A lysine near the C-terminus of bacterial large ribosomal subunit protein bL21 sits between a leucine and a glutamate, offering an antibody both a positive charge and a long hydrocarbon stem.

Target: MFAIVKTGGKQYRVEPGLKLRVEKLAAEPGSQVELPVLLLGGEGTRVGTPFVEGAKVVAEVLAHGRGKKITISKFKAKVQYRRKKGHRQPYTEILIKEIQG

Starting antibody Fv: VH: DVQLQESGPSLVKPSQTLSLTCSVTGDSITSHKYSWIRKFPGNRLEYMGYVDHRGRTGYNPSLKSRISITRDTSKNQYYLDLNSVTTEDTATYYCANDLDFYWGQGTLVTVSA VL: DIVLTQSPATLSVTPGNSVSLSCRASQSVGGALHWYQQKSHESPRLLIKYADVRASGIPSRFRGRGRGTRFRLSINSVETEDFGMYFCQQTKSSLSTFGGGTKLEIK

Folding the sequences together gives this model.
């Protein structure tokens, strides 16, 4: 069984035992979170409207961090002035424990 | 904080039905998947079956014709029935929570004439 | 039916030395592989969940690794309290299975 879950405005395909990085969550490392399910698959398909009623994914927060540095270039028109700005996207690493369908 | 405790007879005669109760505190048995597991005298562990959050069950194929798992959500208890037992069913029986892997203390059941 | 094969069956070690226990699955279990310690007359104690996440209260000398079909439990600098049985369990399938165990004993 797998699920498509939504968190932080993004969708993820998950199964028990998967570790993945999602948009940063407020929960502390070691705590559990529940993610809403858009779709259940693998043993028959159930599609949510938008969420599958009675379904949830239980996950554990492992750590918080920031992603790889991305360079954002800014350009000022008058003198071909260039400015580079580093950005690192905050994330939370989670462990998928259970899909409740 | 989840606690599980097995209860039932310690001695059962061959051909009878082995019936055990698991009492759960600190969690609702409707919140997660709960299971029965047994340990034989030779230290072999066997997963017997489960009841999930919706009350659906799954059984080890080796036991399918003999095993039944039921629950009473008002008592927060779930049950094992294993019929037509033989001396080979002598084991320590455990109930367990499959989300966080909490186990009961276990109860030894001896099948003997 | 996912078969878990643990090796060795028995491992003799002098306290202070390090050991590694093996669990092999007959088909991929992804990361859904867990390790337990069981001492005589006690319930199994979860050591490592999901291949490499130590359970609460487990000393850092216990470490798990692996994915798919091959998994190891390492015990760095074995202590006298570590002797006993060690089991692996898979929860990839809805019906879980256990390995046959490894006995860790004093040399």
């Amino acid at each position: 069984m797998f699920a498509i879950v939504k968190t932080g405005g993004k969708q993820y395909r998950v199964e028990p035992g998967l570790k993945l990085r999602v948009e940063k969550l407020a929960a502390e490392p070691g705590s559990q979170v529940e993610l809403p399910v858009l779709l259940l698959g693998g043993e028959g398909t159930r599609v949510g409207t938008p969420f599958v009623e009675g379904a949830k994914v239980v996950a554990e927060v492992l750590a918080h961090g920031r992603g790889k540095k991305i360079t954002i270039s800014k350009f000022k028109a008058k003198v071909q002035y260039r400015r580079k700005k580093g950005h690192r996207q905050p994330y939370t690493e989670i462990l998928i424990k259970e899909i409740q369908g | 904080d989840v606690q599980l405790q097995e209860s039932g007879p310690s001695l059962v005669k061959p051909s009878q039905t082995l019936s055990l109760t698991c009492s759960v505190t600190g969690d609702s048995i409707t919140s997660h998947k709960y299971s029965w597991i047994r340990k034989f005298p030779g230290n072999r562990l066997e997963y017997m079956g489960y009841v999930d959050h919706r009350g659906r069950t799954g059984y080890n194929p080796s036991l399918k014709s003999r095993i039944s798992i039921t629950r009473d959500t008002s008592k927060n208890q779930y049950y094992l029935d294993l019929n037509s037992v033989t001396t080979e069913d002598t084991a320590t029986y455990y109930c367990a929570n499959d989300l966080d892997f909490y186990w009961g203390q276990g109860t030894l059941v001896t099948v003997s004439a | 039916d996912i078969v878990l094969t643990q090796s060795p069956a028995t491992l003799s070690v002098t306290p202070g030395n390090s050991v590694s226990l093996s669990c092999r699955a007959s088909q991929s279990v992804g990361g859904a592989l867990h390790w337990y310690q069981q001492k005589s007359h006690e319930s199994p104690r979860l050591l490592i969940k999901y291949a490499d996440v130590r359970a609460s209260g487990i000393p850092s000398r216990f470490r798990g690794r692996g994915r798919g079909t091959r998994f190891r439990l390492s015990i760095n600098s074995v202590e006298t309290e570590d002797f006993g049985m060690y089991f692996c369990q898979q929860t990839k399938s809805s019906l879980s299975t256990f390995g046959g165990g490894t006995k860790l004993e004093i040399k």

That lysine is target K97, in a site built from strands and nearby loops. Numbering runs sequentially along each chain. All structures and outcomes here are predictions, with no measured affinities behind them. Each variant is compared with the parent, the best design so far.

## Heavy-chain 31, 32 and 99, light-chain 50

What follows from heavy-chain S31→Y/H32→S/L99→H with light-chain Y50→I? The S31 backbone hydrogen-bonds to target Q100, H32 grazes E98 and Q100, and L99 rests on V58, K97 and E98. Y50 lies against target G17, L95 and K97, hydrogen-bonding to K97's backbone.

The combination is predicted to be strongly deleterious. No reliable pose emerges, and blame cannot be assigned to any one replacement.

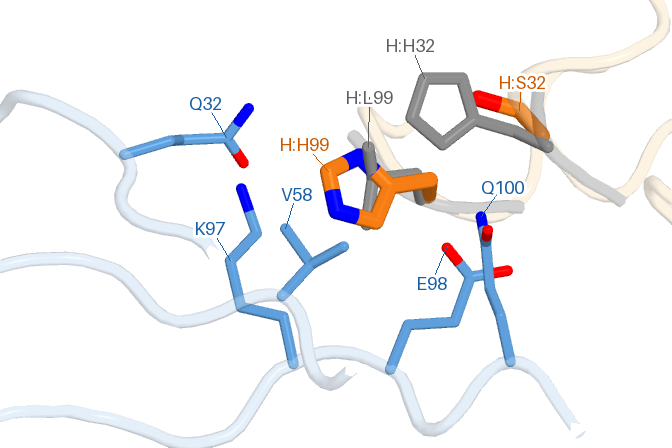
Heavy-chain L99→H/H32→S laid onto the parent's pose near target V58, K97, E98 and Q100, with old side chains gray, new ones orange and target residues blue. Here and below, any dashes link polar atoms that lie close in one sampled model; a bond that most other predictions lack is treated as absent in the text.

## Heavy-chain 53, 99 and 100, light-chain 92

How does heavy-chain H53→F/L99→R/D100→P with light-chain K92→L fare? H53 touches target Q100 and L99 covers V58, K97 and E98, while D100 and K92 form salt bridges with target K97 and E15, respectively.

This set is predicted to be deleterious. The pose is uncertain, though removing an acid and adding arginine beside K97 plausibly contributes.

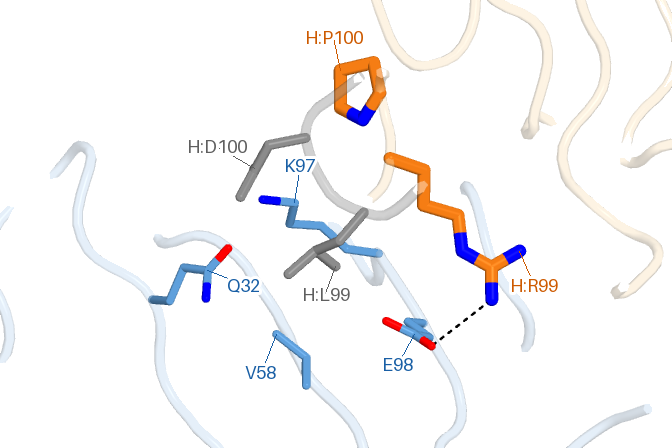
Heavy-chain L99→R/D100→P with target Q32, V58, K97 and E98.

## Heavy-chain 99

What does heavy-chain L99→F do, where leucine meets target V58, K97 and E98?

It is predicted to be beneficial and gives the new parent. Phenylalanine keeps those contacts and reaches target Q32, probably because its broad ring covers more of the valine and the neighboring hydrocarbon stems.

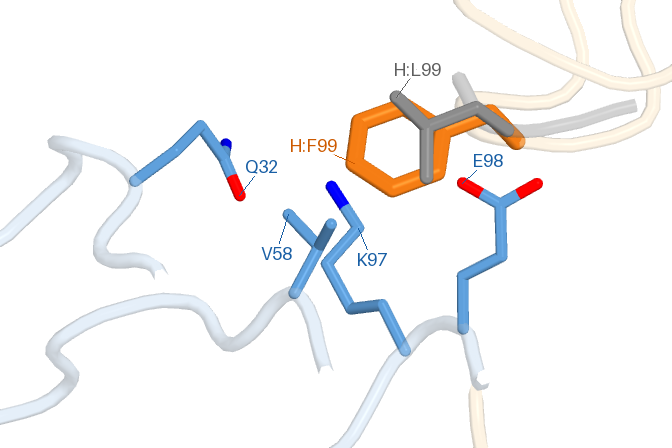
Heavy-chain L99→F with target Q32, V58, K97 and E98.

## Light-chain 31

Glycine here only brushes target G17. What comes of light-chain G31→Y?

The predicted effect is neutral, so the parent stays. Tyrosine settles against G17, but that contact apparently adds little.

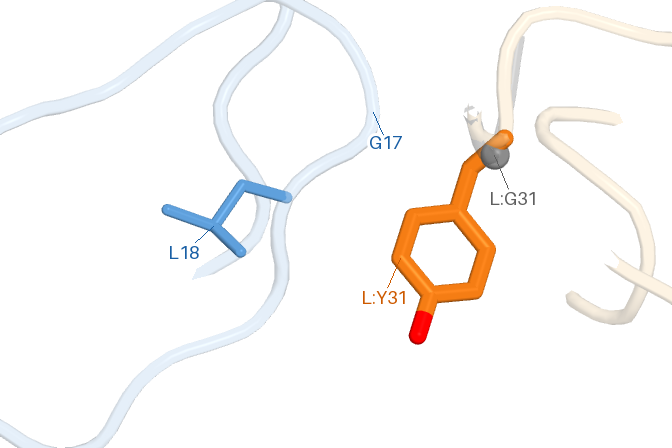
Light-chain G31→Y with target G17 and L18.

## Light-chain 50

What happens with light-chain Y50→S, given tyrosine's contacts with target G17, L95 and K97 and its hydrogen bond to K97's backbone?

The replacement is predicted to be deleterious. Serine touches only L95, suggesting that a small hydroxyl side chain cannot cover the surface a ring does.

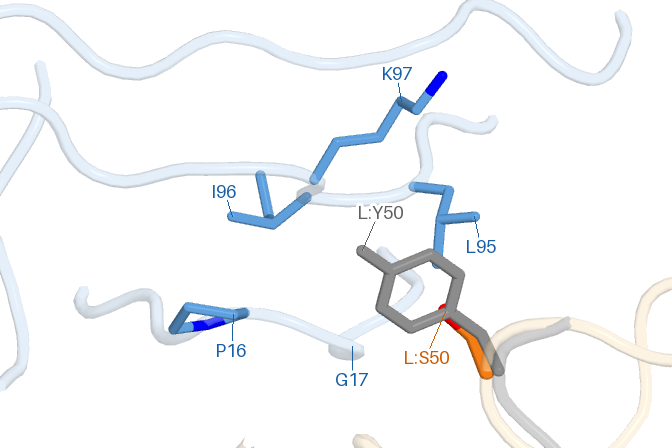
Light-chain Y50→S with target P16, G17, L95, I96 and K97.

## Light-chain 92

Lysine here forms a salt bridge with target E15. How does light-chain K92→S compare?

It comes out neutral in the prediction and is not kept. Serine makes no lasting target contact, so the bridge seems dispensable, as ion pairs exposed to water often are.

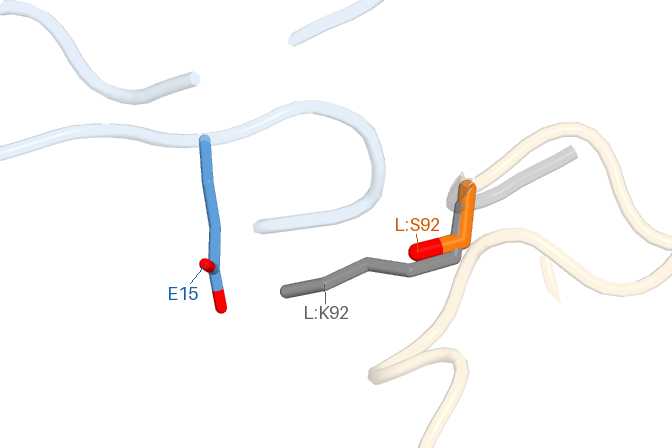
Light-chain K92→S with target E15.

## Heavy-chain 54

Arginine here hydrogen-bonds to the backbone of target G101 but lies near the similarly charged R46. What does heavy-chain R54→K change?

The swap is predicted to be neutral, leaving the parent in place. Lysine keeps the hydrogen bond, and the close approach to R46 disappears without evident gain.

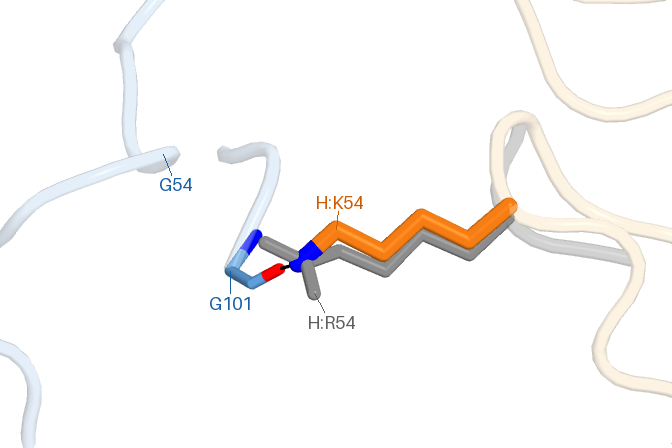
Heavy-chain R54→K with target G54 and G101.

## Heavy-chain 99 again

What is the effect of heavy-chain F99→P, where the ring spans target Q32, V58, K97 and E98?

Proline is predicted to be deleterious. It retains only K97 and E98, and heavy-chain H32 loses a hydrogen bond to E98. Shorter reach and a constrained loop backbone are likely causes.

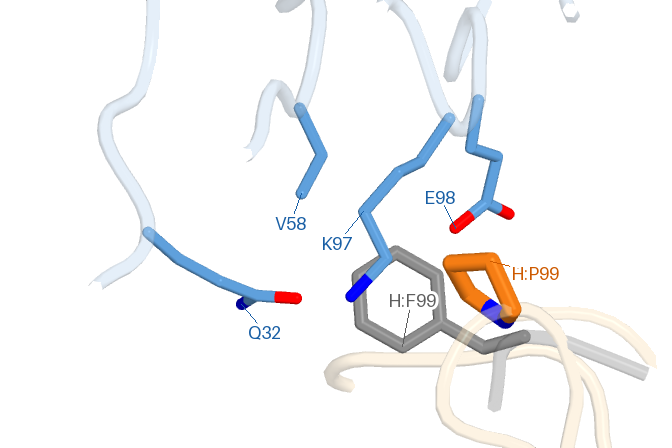
Heavy-chain F99→P with target Q32, V58, K97 and E98.

## Light-chain 49

This framework lysine forms a salt bridge with target E60 while sitting near the positive K97. Does light-chain K49→R make a difference?

The change is predicted to be beneficial and is carried forward. Arginine has the same partners, so the contacts alone do not explain the gain. Its flat guanidinium group may engage E60 with better geometry.

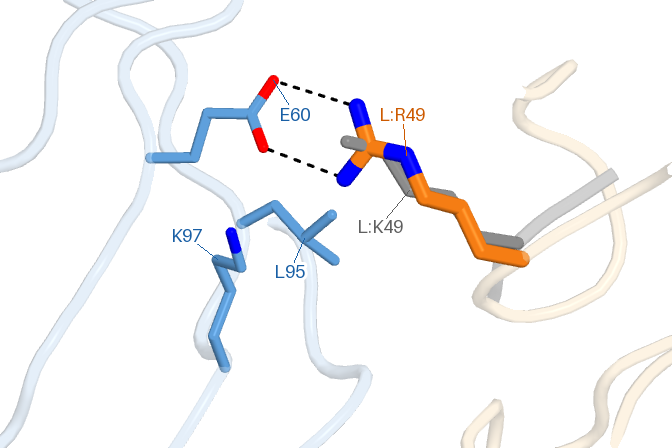
Light-chain K49→R with target E60, L95 and K97.

## Heavy-chain 54 again

In the current parent, arginine hydrogen-bonds to the backbones of target G54 and G101, still near R46. What about heavy-chain R54→L?

A neutral result is predicted, and arginine stays. Leucine merely grazes G101. Either the hydrogen bonds are worth little, or relief from charge repulsion offsets their loss.

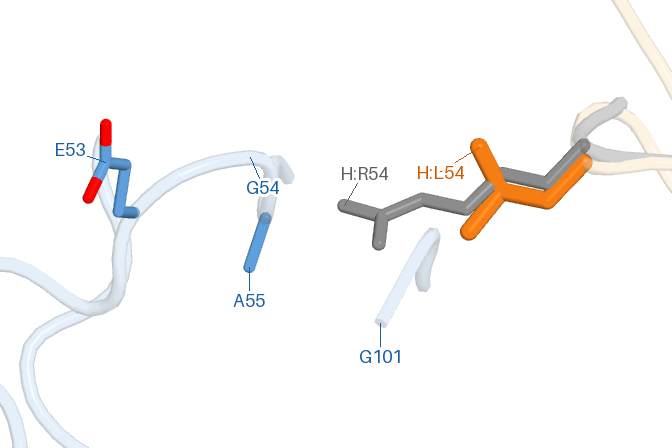
Heavy-chain R54→L with target E53, G54, A55 and G101.

## Light-chain 53

Valine lightly touches target K19 and L95. How does light-chain V53→W turn out?

Tryptophan is predicted to be deleterious, despite lying against target K19 and L62. Its bulk may disturb the fit near K19, the salt-bridge partner of light-chain D52, though the contacts show no clear cause.

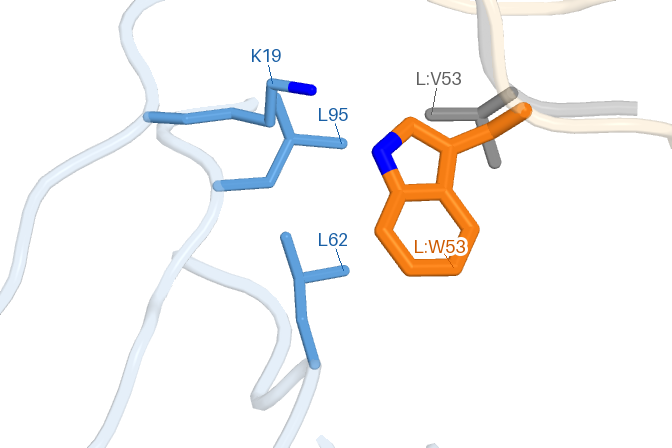
Light-chain V53→W with target K19, L62 and L95.

## Heavy-chain 29, light-chain 31, 32 and 50

What results from heavy-chain I29→V with light-chain G31→Y/A32→S/Y50→F? I29 has no lasting target contact, G31 brushes target G17, and A32 brushes P16 and G17. Y50 covers G17, L95 and K97 and hydrogen-bonds to K97's backbone.

Together they are predicted to be beneficial, and all enter the parent. F50 gives up the hydrogen bond but adds target P16, while Y31 spreads over E15, G17 and L18. Light-chain V53 now rests on L95, S32 only skims P16, and heavy-chain V29 still makes no steady contact. The rings may fit well together around G17, but this variant cannot apportion credit.

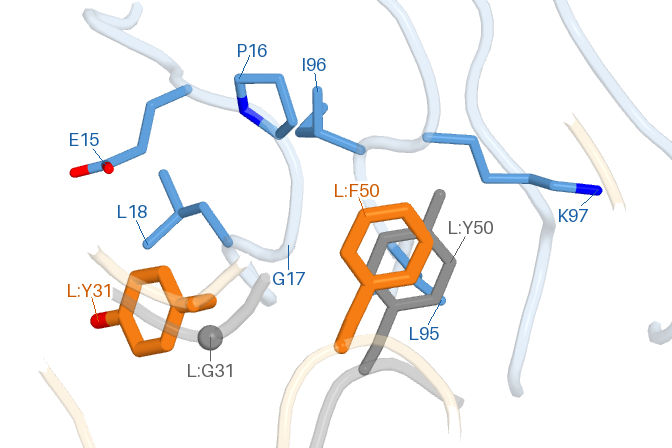
Light-chain Y50→F/G31→Y with target E15, P16, G17, L18, L95 and K97.

## Heavy-chain 31, light-chain 32, 50 and 52

How does heavy-chain S31→R with light-chain S32→K/F50→G/D52→H perform? The S31 backbone hydrogen-bonds to target Q100, S32 skims P16, F50 covers P16, G17, L95 and K97, and D52 pairs with K19.

The prediction is strongly deleterious, with no dependable pose. Losing the ring and an acid while adding positive charge near target lysines could all contribute.

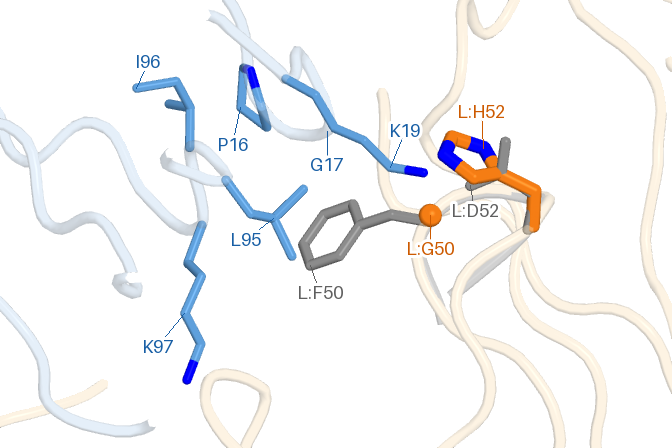
Light-chain F50→G/D52→H laid onto the parent's pose near target G17, K19, L95 and K97.

## Light-chain 50 again

What does light-chain F50→Y do, where phenylalanine lies against target P16, G17, L95 and K97?

Restoring the hydroxyl is predicted to be deleterious. Tyrosine keeps G17 and L95 and makes a backbone hydrogen bond to target K19, but loses P16 and K97. Light-chain Y31 also shifts from target E15, G17 and L18 to K19. In this setting the hydroxyl seems to unsettle both rings, suggesting that F50 contributed to the earlier gain.

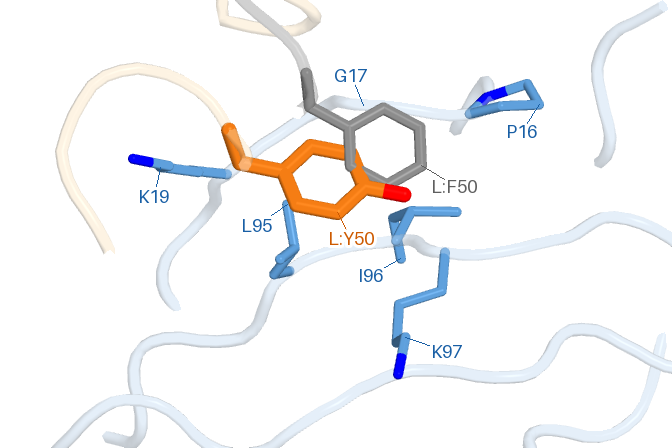
Light-chain F50→Y with target P16, G17, K19, L95 and K97.

## Light-chain 31 again

Tyrosine here covers target E15, G17 and L18. What follows from light-chain Y31→F?

This is predicted to be neutral, and tyrosine is retained. Phenylalanine keeps G17 and L18 but loses E15, so the hydroxyl appears to matter little.

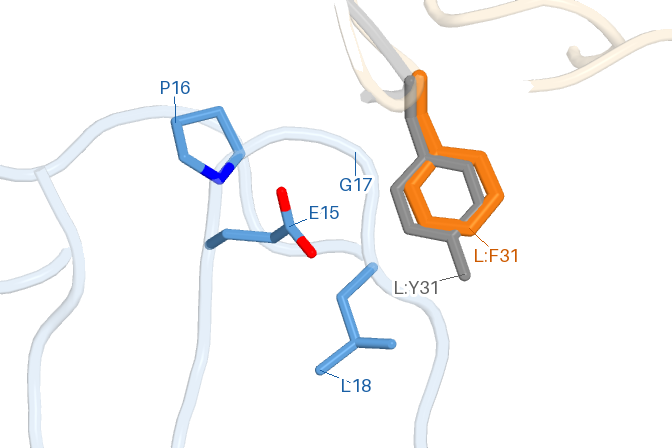
Light-chain Y31→F with target E15, P16, G17 and L18.

## What the target favors

The best design overall carries heavy-chain I29→V/L99→F and light-chain G31→Y/A32→S/K49→R/Y50→F. It is predicted to be far better than the start, with moderate confidence in the modelled interface.

Final design: VH: DVQLQESGPSLVKPSQTLSLTCSVTGDSVTSHKYSWIRKFPGNRLEYMGYVDHRGRTGYNPSLKSRISITRDTSKNQYYLDLNSVTTEDTATYYCANDFDFYWGQGTLVTVSA VL: DIVLTQSPATLSVTPGNSVSLSCRASQSVGYSLHWYQQKSHESPRLLIRFADVRASGIPSRFRGRGRGTRFRLSINSVETEDFGMYFCQQTKSSLSTFGGGTKLEIK

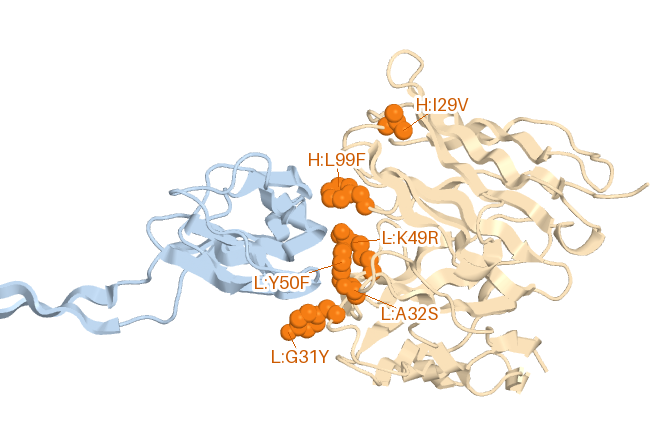
The final complex, with the target pale blue, the binder pale orange and side chains that differ from the start as orange spheres.

The predictions favor phenylalanines on either side of target K97: heavy-chain 99 over Q32, V58 and E98, and light-chain 50 over P16, G17 and L95. They also favor arginine at light-chain 49, facing target E60.

Heavy-chain D100 and light-chain D52 complement target K97 and K19, while heavy-chain S31, H32 and H53 meet E98 and Q100, although none is tested alone. Light-chain 31 accepts either tyrosine or phenylalanine, and heavy-chain 54 and light-chain 92 tolerate losing their charge.

The predictions argue against proline at heavy-chain 99, serine at light-chain 50, tyrosine there in the final setting, and tryptophan at light-chain 53. Combinations that remove an acid and add positive charge near the target's lysines also fare poorly.